Edits to a minibinder against a DUF2442 domain-containing protein

The target, a DUF2442 domain-containing protein from Sphingobacteriaceae, had the sequence: MAQFTSRKQEKKVKVTFANGLLFVEKADGKQQVFPLEWFPKLLNATEEELEDWEQTGSGIRFNKLDTDIPI

The starting design, a helical minibinder of 94 residues, was: PSEEERARRRARIYERYMRRLDPLNDSFTRDILGFIARNPRGMAALGPPASSAAAAAGLSPETRRELRRLRRKLRRTGRKMERTMREMAEALAQ

Co-folded model of the target and the binder:
């Protein structure tokens, strides 16, 4: 997966996938990086599945992939 | 135990393990972002070796040495995180 940025209206979090890594930029500008190896369901996901996420009280959730990432 | 008691138990387990996971992710994040800041052309080489070999070959010898050191450290950190997440999953399954 070369590079793919997902952002939805009204979200304060930016999510980018690149080079086997997941980049999360939070509203305060702080960044977190996660290796995709921790979330096997994301490694083989389509762009549509990766765009279908939402911010939760504990982080972000990829709805079709039943995967939660604590941030 | 009631549903509320089970939920509180799960929340405590989650918080306990996140206190261990957060510092590891902070270290991982710092190392990756630092490498990218020092080596902007190196970002494409950060992926799995099978998909990043061409990008890695285009880096200077000095940057390739730095990337190798970085990958070793990231693998060690990643193993610690994987073990911790596995322990958390086992604790939550009880």
């Amino acid at each position: 997966m070369a590079q793919f940025t997902s952002r939805k209206q009204e979200k304060k979090v930016k999510v980018t996938f690149a080079n086997g890594l997941l980049f999360v930029e939070k509203a305060d500008g702080k960044q977190q990086v996660f290796p995709l190896e921790w979330f096997p369901k994301l490694l083989n996901a389509t762009e549509e599945e990766l765009e279908d996420w939402e911010q939760t009280g504990s982080g972000i959730r990829f709805n079709k992939l039943d995967t939660d990432i604590p941030i | 135990p009631s549903e509320e008691e089970r939920a509180r138990r799960r929340a405590r387990i989650y918080e306990r393990y996140m206190r261990r996971l957060d510092p590891l992710n902070d270290s991982f994040t710092r190392d990756i972002l630092g490498f990218i800041a020092r080596n902007p052309r190196g970002m494409a080489a950060l992926g799995p070796p099978a998909s990043s070999a061409a990008a890695a070959a285009g880096l200077s010898p000095e940057t390739r040495r730095e990337l190798r050191r970085l990958r070793r450290k990231l693998r060690r950190t990643g193993r610690k995180m994987e073990r911790t997440m596995r322990e958390m999953a086992e604790a939550l399954a009880q």

The site comprised target strands bearing L21, F23 and Q31 to P35, a helical turn around W38, and nearby residues including N19, F39 and P70. The binder approached mainly through helices 1 and 4, with some contact from helix 2. All structures and effects on binding described here were computed, and none was measured. Each candidate was made from, and compared with, the best design so far, termed the incumbent.

1. The M88R variant was predicted to bind more strongly than the starting design. Methionine at this helix 4 position had made no consistent contact, whereas arginine formed a salt bridge with target D68, a plausible source of the gain. Binder L21 also reached target P70, and binder M43 lay against target N19. This candidate became the incumbent.

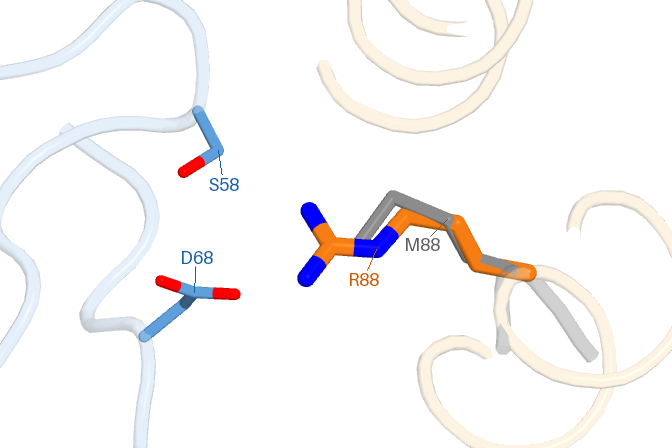
M88R near target S58 and D68, with the old binder laid onto the new pose; in close-ups the old side chain is gray, the new one orange and target residues blue. These views use one predicted model apiece and draw its polar contacts as dashes; some don't hold up in repeat predictions, and the text doesn't count them.

2. The L21F+M81Q edits reduced predicted affinity and were discarded. On helix 1, binder F21 kept leucine's contact with target P70 and added F34, while on helix 4, Q81 still met target W38. Binder M18 lost target I71. A polar amide may have suited the aromatic surface poorly, but neither edit was tested alone.

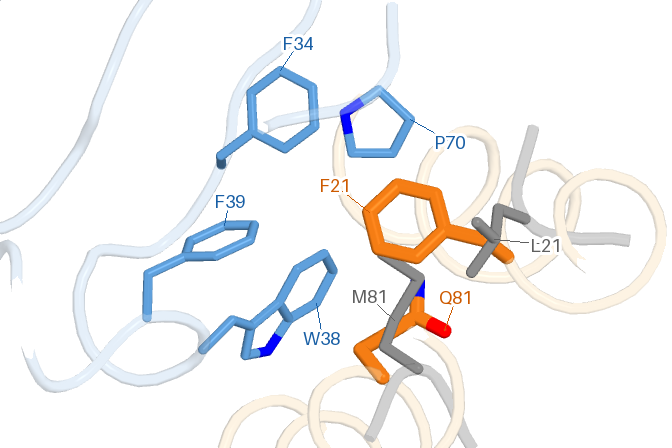
L21F+M81Q with target F34, W38, F39 and P70.

3. G78I probably bound more loosely than the incumbent, according to the model. Glycine on helix 4 had only grazed target W38, and isoleucine rested against target P35. Despite gains elsewhere, binder Y14, L21 and F28 lost target S58, P70 and W38, respectively, suggesting that the added bulk disturbed the binder's seating.

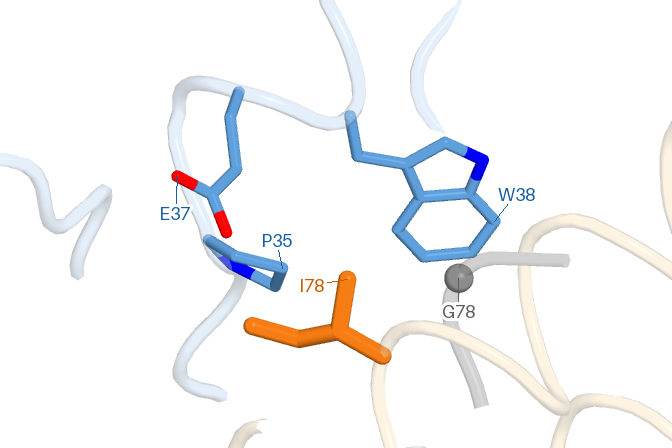
G78I beside target P35, E37 and W38.

4. With F28L, predicted affinity was roughly maintained, and the incumbent stood. The phenylalanine on helix 1 had spanned target V33, F34, P35 and W38, whereas leucine reached only W38. The contacts did not explain why this loss cost so little.

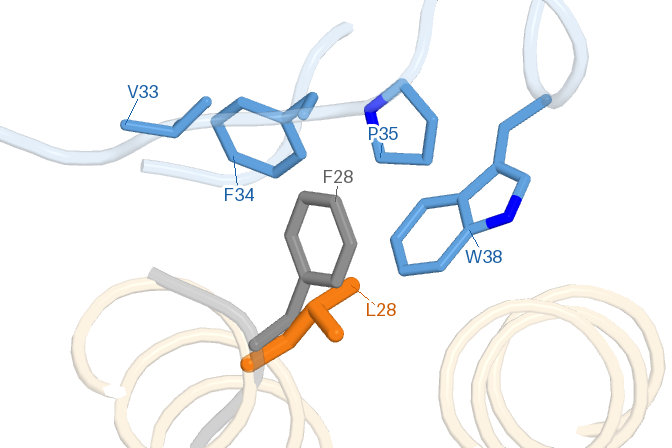
F28L with target V33, F34, P35 and W38.

5. Given L33I+M81I+R88D, the model expected greatly diminished binding. It could not place the candidate reliably, so the new contacts were unknown. Binder L33 had lain against target V33 and M81 against target W38. Aspartate at position 88 would have set like charges together where arginine had paired with target D68, although the isoleucines could also have contributed.

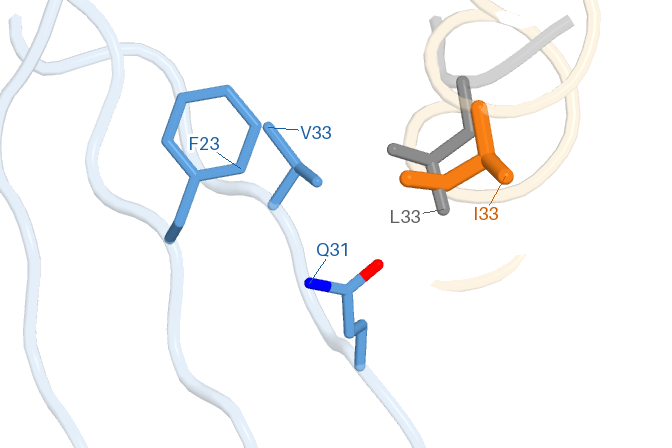
L33I near target F23, Q31 and V33.

6. The A44E variant was predicted to be about equivalent to the incumbent and was not adopted. Both side chains at this helix 2 position only brushed target N19, suggesting a peripheral location with room for a charge. Binder L46 lost contact with target L21 at no evident cost.

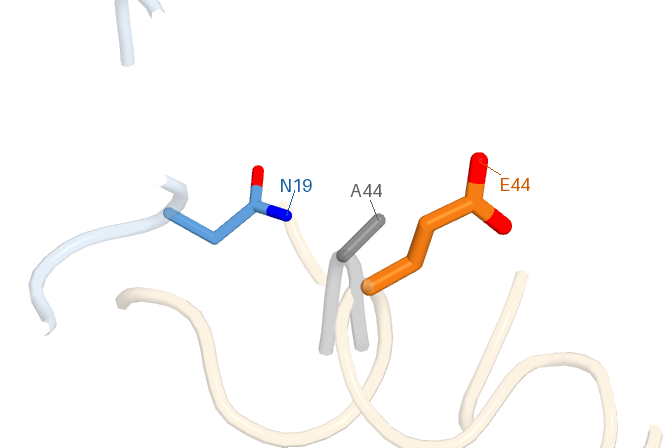
A44E next to target N19.

7. The Y14S+L33D edits sharply reduced predicted affinity, leaving no dependable model of the complex. On helix 1, Y14 had covered target G57 and S58, and L33 had met target V33. Burying a carboxylate against valine would be costly, but the loss of the tyrosine ring could not be assessed separately.

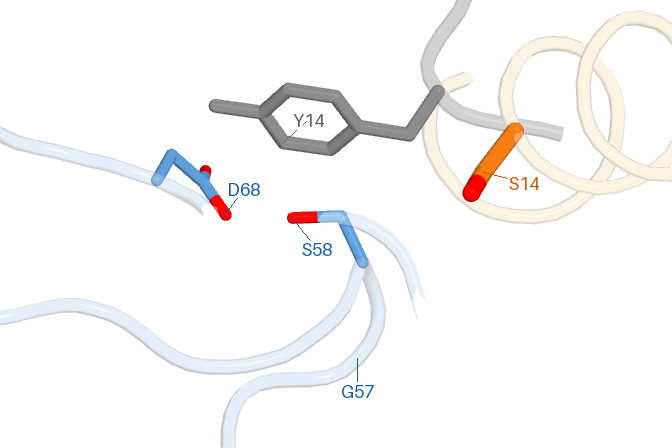
Y14S near target G57, S58 and D68.

8. N25D was computed to bind far more loosely than the incumbent. The asparagine on helix 1 had hydrogen-bonded to target Q32 and the backbone of target V33, while touching F34. Aspartate kept the Q32 bond and F34 contact but lost the backbone bond, and binder L74 left target P35. Its carboxylate cannot donate a hydrogen bond as an amide does, which may explain the penalty.

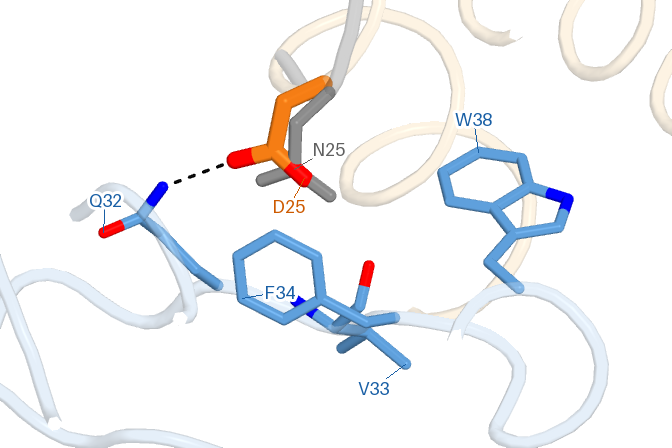
N25D with target Q32, V33, F34 and W38.

9. With N25Q, predicted affinity worsened greatly. Glutamine preserved the bond to the target V33 backbone and the F34 contact, but lay against Q32 without hydrogen-bonding to it. Binder L74 and T77 lost target P35 and W38, respectively. Together with the aspartate result, this suggested that both bonds mattered and required an amide of asparagine's length.

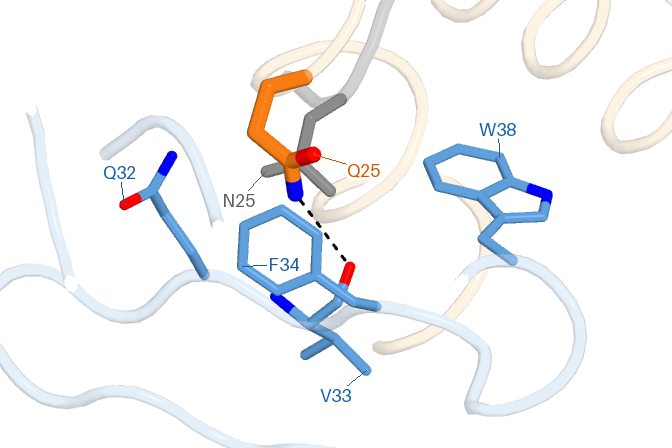
N25Q with target Q32, V33, F34 and W38.

10. Given I32L+P48N+G78F, the model expected diminished binding, and the pose shifted. On helix 1, L32 extended from target V33 to F34 and P35. The loop residue N48 gained a backbone hydrogen bond with target E37, and F78 reached target F34, W38, F39 and P70. However, binder Y14 lost target S58, and M18 lost target P70 and I71. Bulk at position 78 may again have displaced helix 1, though that edit was not isolated here.

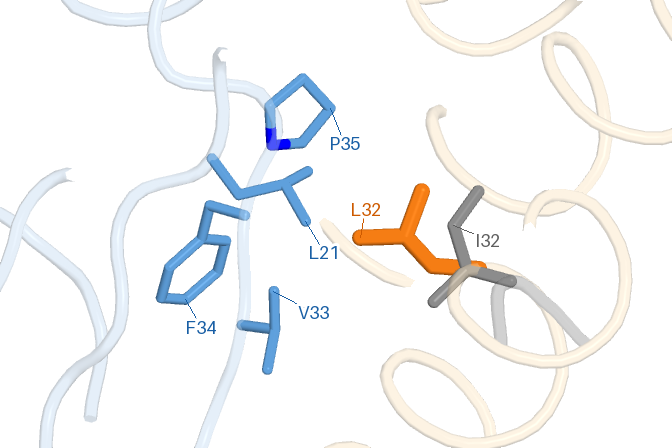
I32L with target L21, V33, F34 and P35, the old binder laid onto the new pose.

11. The F28M+I32W+T77E variant was predicted to be a far weaker binder, and its placement was uncertain. Binder F28 had covered target V33 to P35 and W38, I32 had touched target V33, and T77 had met target W38. An oversized indole at 32, a charge at 77 or the missing ring at 28 could each have contributed.

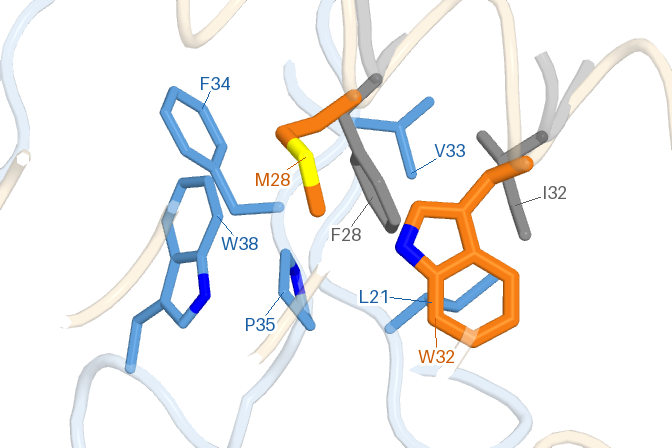
F28M+I32W near target L21, V33, F34, P35 and W38.

12. The I36F+T77A edits enhanced predicted affinity, and both were carried forward. Isoleucine on helix 1 had touched target F23, whereas phenylalanine lay against target L21, which binder F28 now also reached. On helix 4, alanine preserved threonine's contact with target W38. Better coverage of the hydrophobic strand was a plausible cause, but the credit could not be divided.

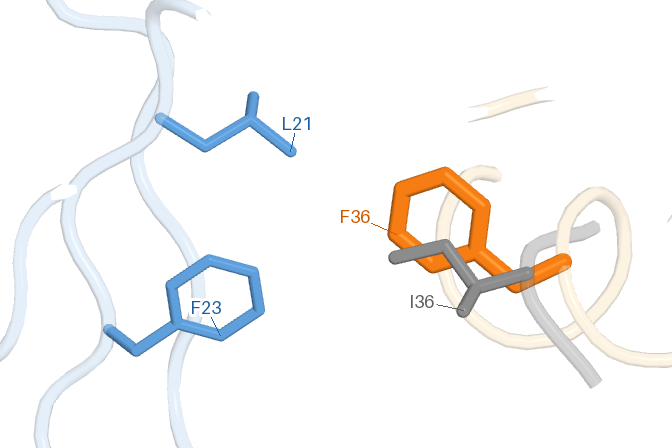
I36F beside target L21 and F23.

13. I32F+M43L was probably a looser binder than the new incumbent, by the model's estimate. Binder F32 added target L21 and F23 to the V33 contact, but its neighbours L33 and F36 lost target V33 and L21, respectively. On helix 2, L43 kept target N19 and gave up F23. The new ring may have crowded out existing contacts, although the shorter leucine could also have mattered.

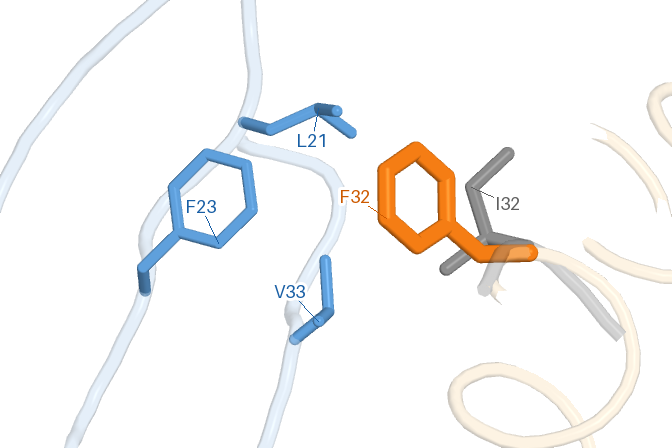
I32F with target L21, F23 and V33.

14. With I32V+L74M+M81F, predicted affinity improved, and this candidate became the incumbent. Binder V32 still met target V33. On helix 4, M74 retained target P35 and the backbone hydrogen bond to W38 but lost E37. Where M81 had touched only target W38, phenylalanine also reached F34, F39 and P70. Filling this largely aromatic patch was the likeliest benefit, although the edits came together.

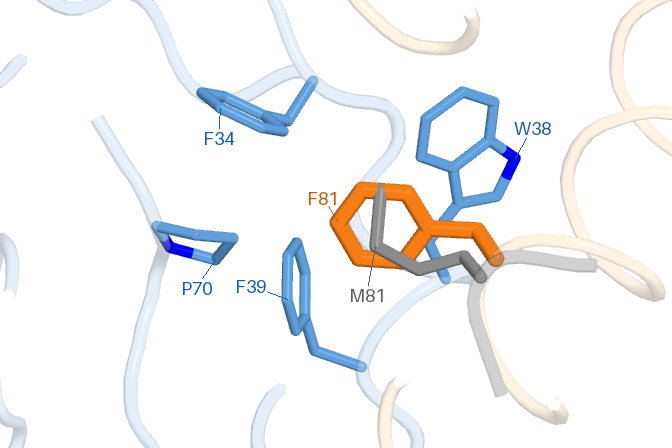
M81F among target F34, W38, F39 and P70.

15. Given Y14K+L24I+R88M, the model expected essentially unaltered binding, and the incumbent was retained. Binder K14 merely skimmed target S58, where tyrosine had made firm contact, while I24 on helix 1 settled more closely against target W38. Binder M88 had no stable partner, but arginine by then only grazed target D68 and P70. Some helix 1 contacts with target F34, P70 and I71 also lapsed, so gains and losses may have cancelled.

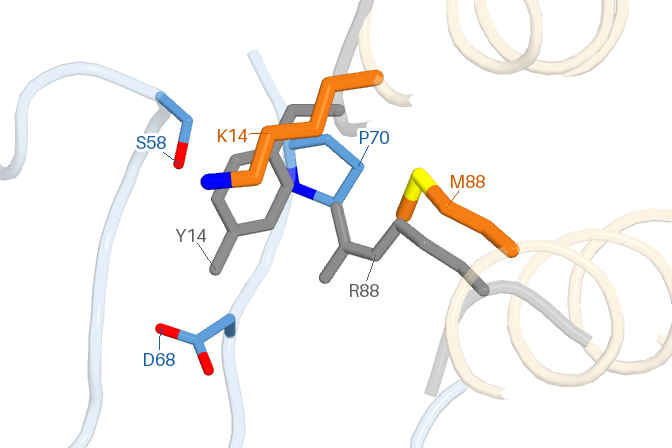
Y14K+R88M near target S58, D68 and P70.

16. The F28L variant, made on this later incumbent, was predicted to bind more weakly. Leucine kept target P35 and W38 but relinquished L21, V33 and F34. Binder L46 also lost target L21, and F81 lost target F34. Since the same edit had been neutral earlier, the ring's value seemed to depend on its neighbours, perhaps including F81.

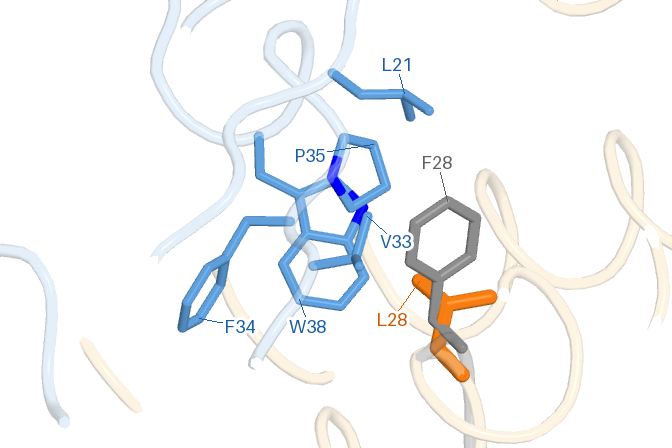
F28L with target L21, V33, F34, P35 and W38.

17. The L24R+F36Y edits greatly reduced predicted affinity, and no trustworthy pose emerged. Binder L24 had sat at the margin of target W38, and F36 had by then covered both target L21 and F23. A hydroxyl on that nonpolar patch might have lacked a partner, though the arginine could equally have been responsible.

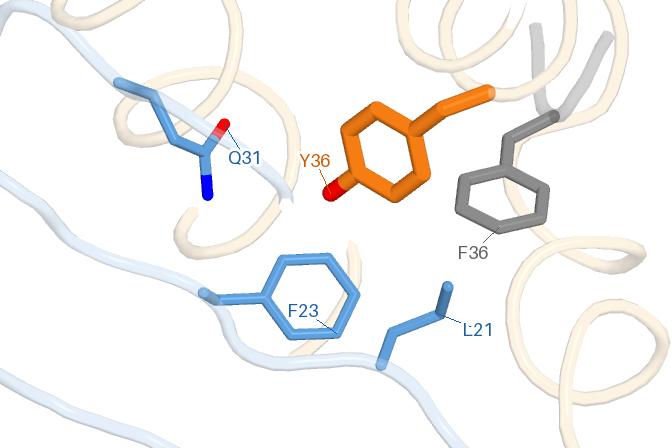
F36Y near target L21, F23 and Q31, the variant laid onto the earlier design's pose.

18. L24E+V32Y+P48Q was expected to bind much more loosely, and the model could not settle on an arrangement. Binder L24 had only brushed target W38, and P48 had been marginal to target N19 and G20, whereas V32 had rested on target V33. Crowding by tyrosine would fit the other aromatic edits at position 32, but none of them was made alone.

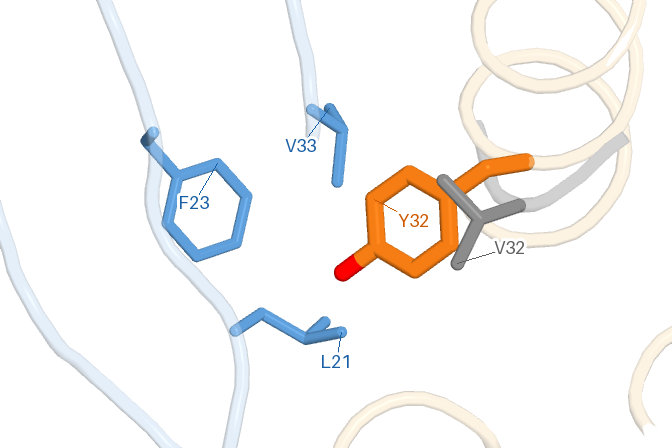
V32Y near target L21, F23 and V33.

19. With F81A, predicted affinity worsened greatly. Alanine retained target W38 but lost F34, F39 and P70, while binder M18, F28 and V32 lost target I71, W38 and V33, respectively. This single edit suggested that the ring both filled the patch and steadied the wider interface.

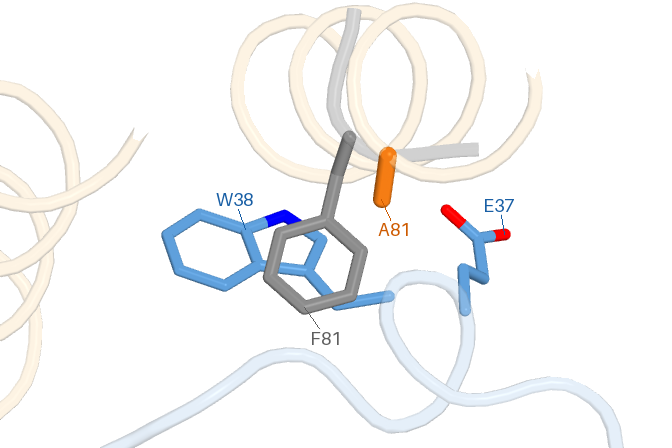
F81A with target E37 and W38, the old binder laid onto the new pose.

The best design overall was candidate 14, which carried I32V+I36F+L74M+T77A+M81F+M88R. It had a confidently modelled interface and was predicted to bind far better than the start.

Its sequence was: PSEEERARRRARIYERYMRRLDPLNDSFTRDVLGFFARNPRGMAALGPPASSAAAAAGLSPETRRELRRLRRKMRRAGRKFERTMRERAEALAQ

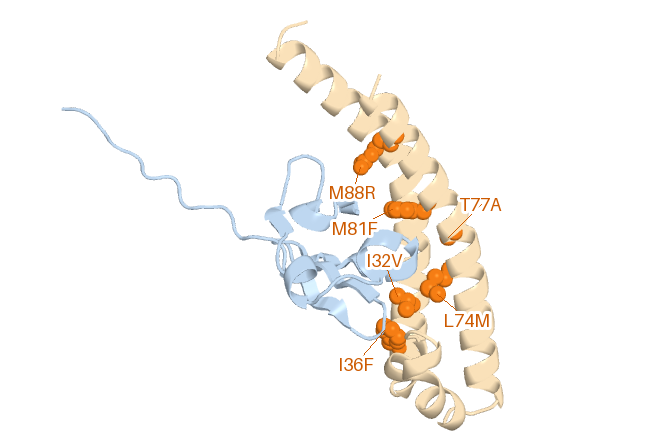
The whole final complex, with the target pale blue, the binder pale orange and side chains that differ from the start as orange spheres.

The predictions favored a largely hydrophobic face anchored by precise hydrogen bonds. Binder position 25 called for asparagine, bonded to target Q32 and the V33 backbone, alongside the unedited T29, which also bonded to that backbone. Position 81 favored a large nonpolar ring against target F34, W38, F39 and P70, and in that setting position 28 preferred phenylalanine to leucine. With less certainty, since these edits came in groups, the predictions favored phenylalanine at 36 over target L21 and F23, a compact aliphatic residue at 32, leucine at 33, methionine at 74 and alanine at 77. Arginine at 88 helped early through target D68 but later appeared replaceable. The changes to avoid were a carboxylate or longer amide at 25, truncation at 81 and bulk at 78, and probably also aromatic residues at 32 and charges against target V33 or W38.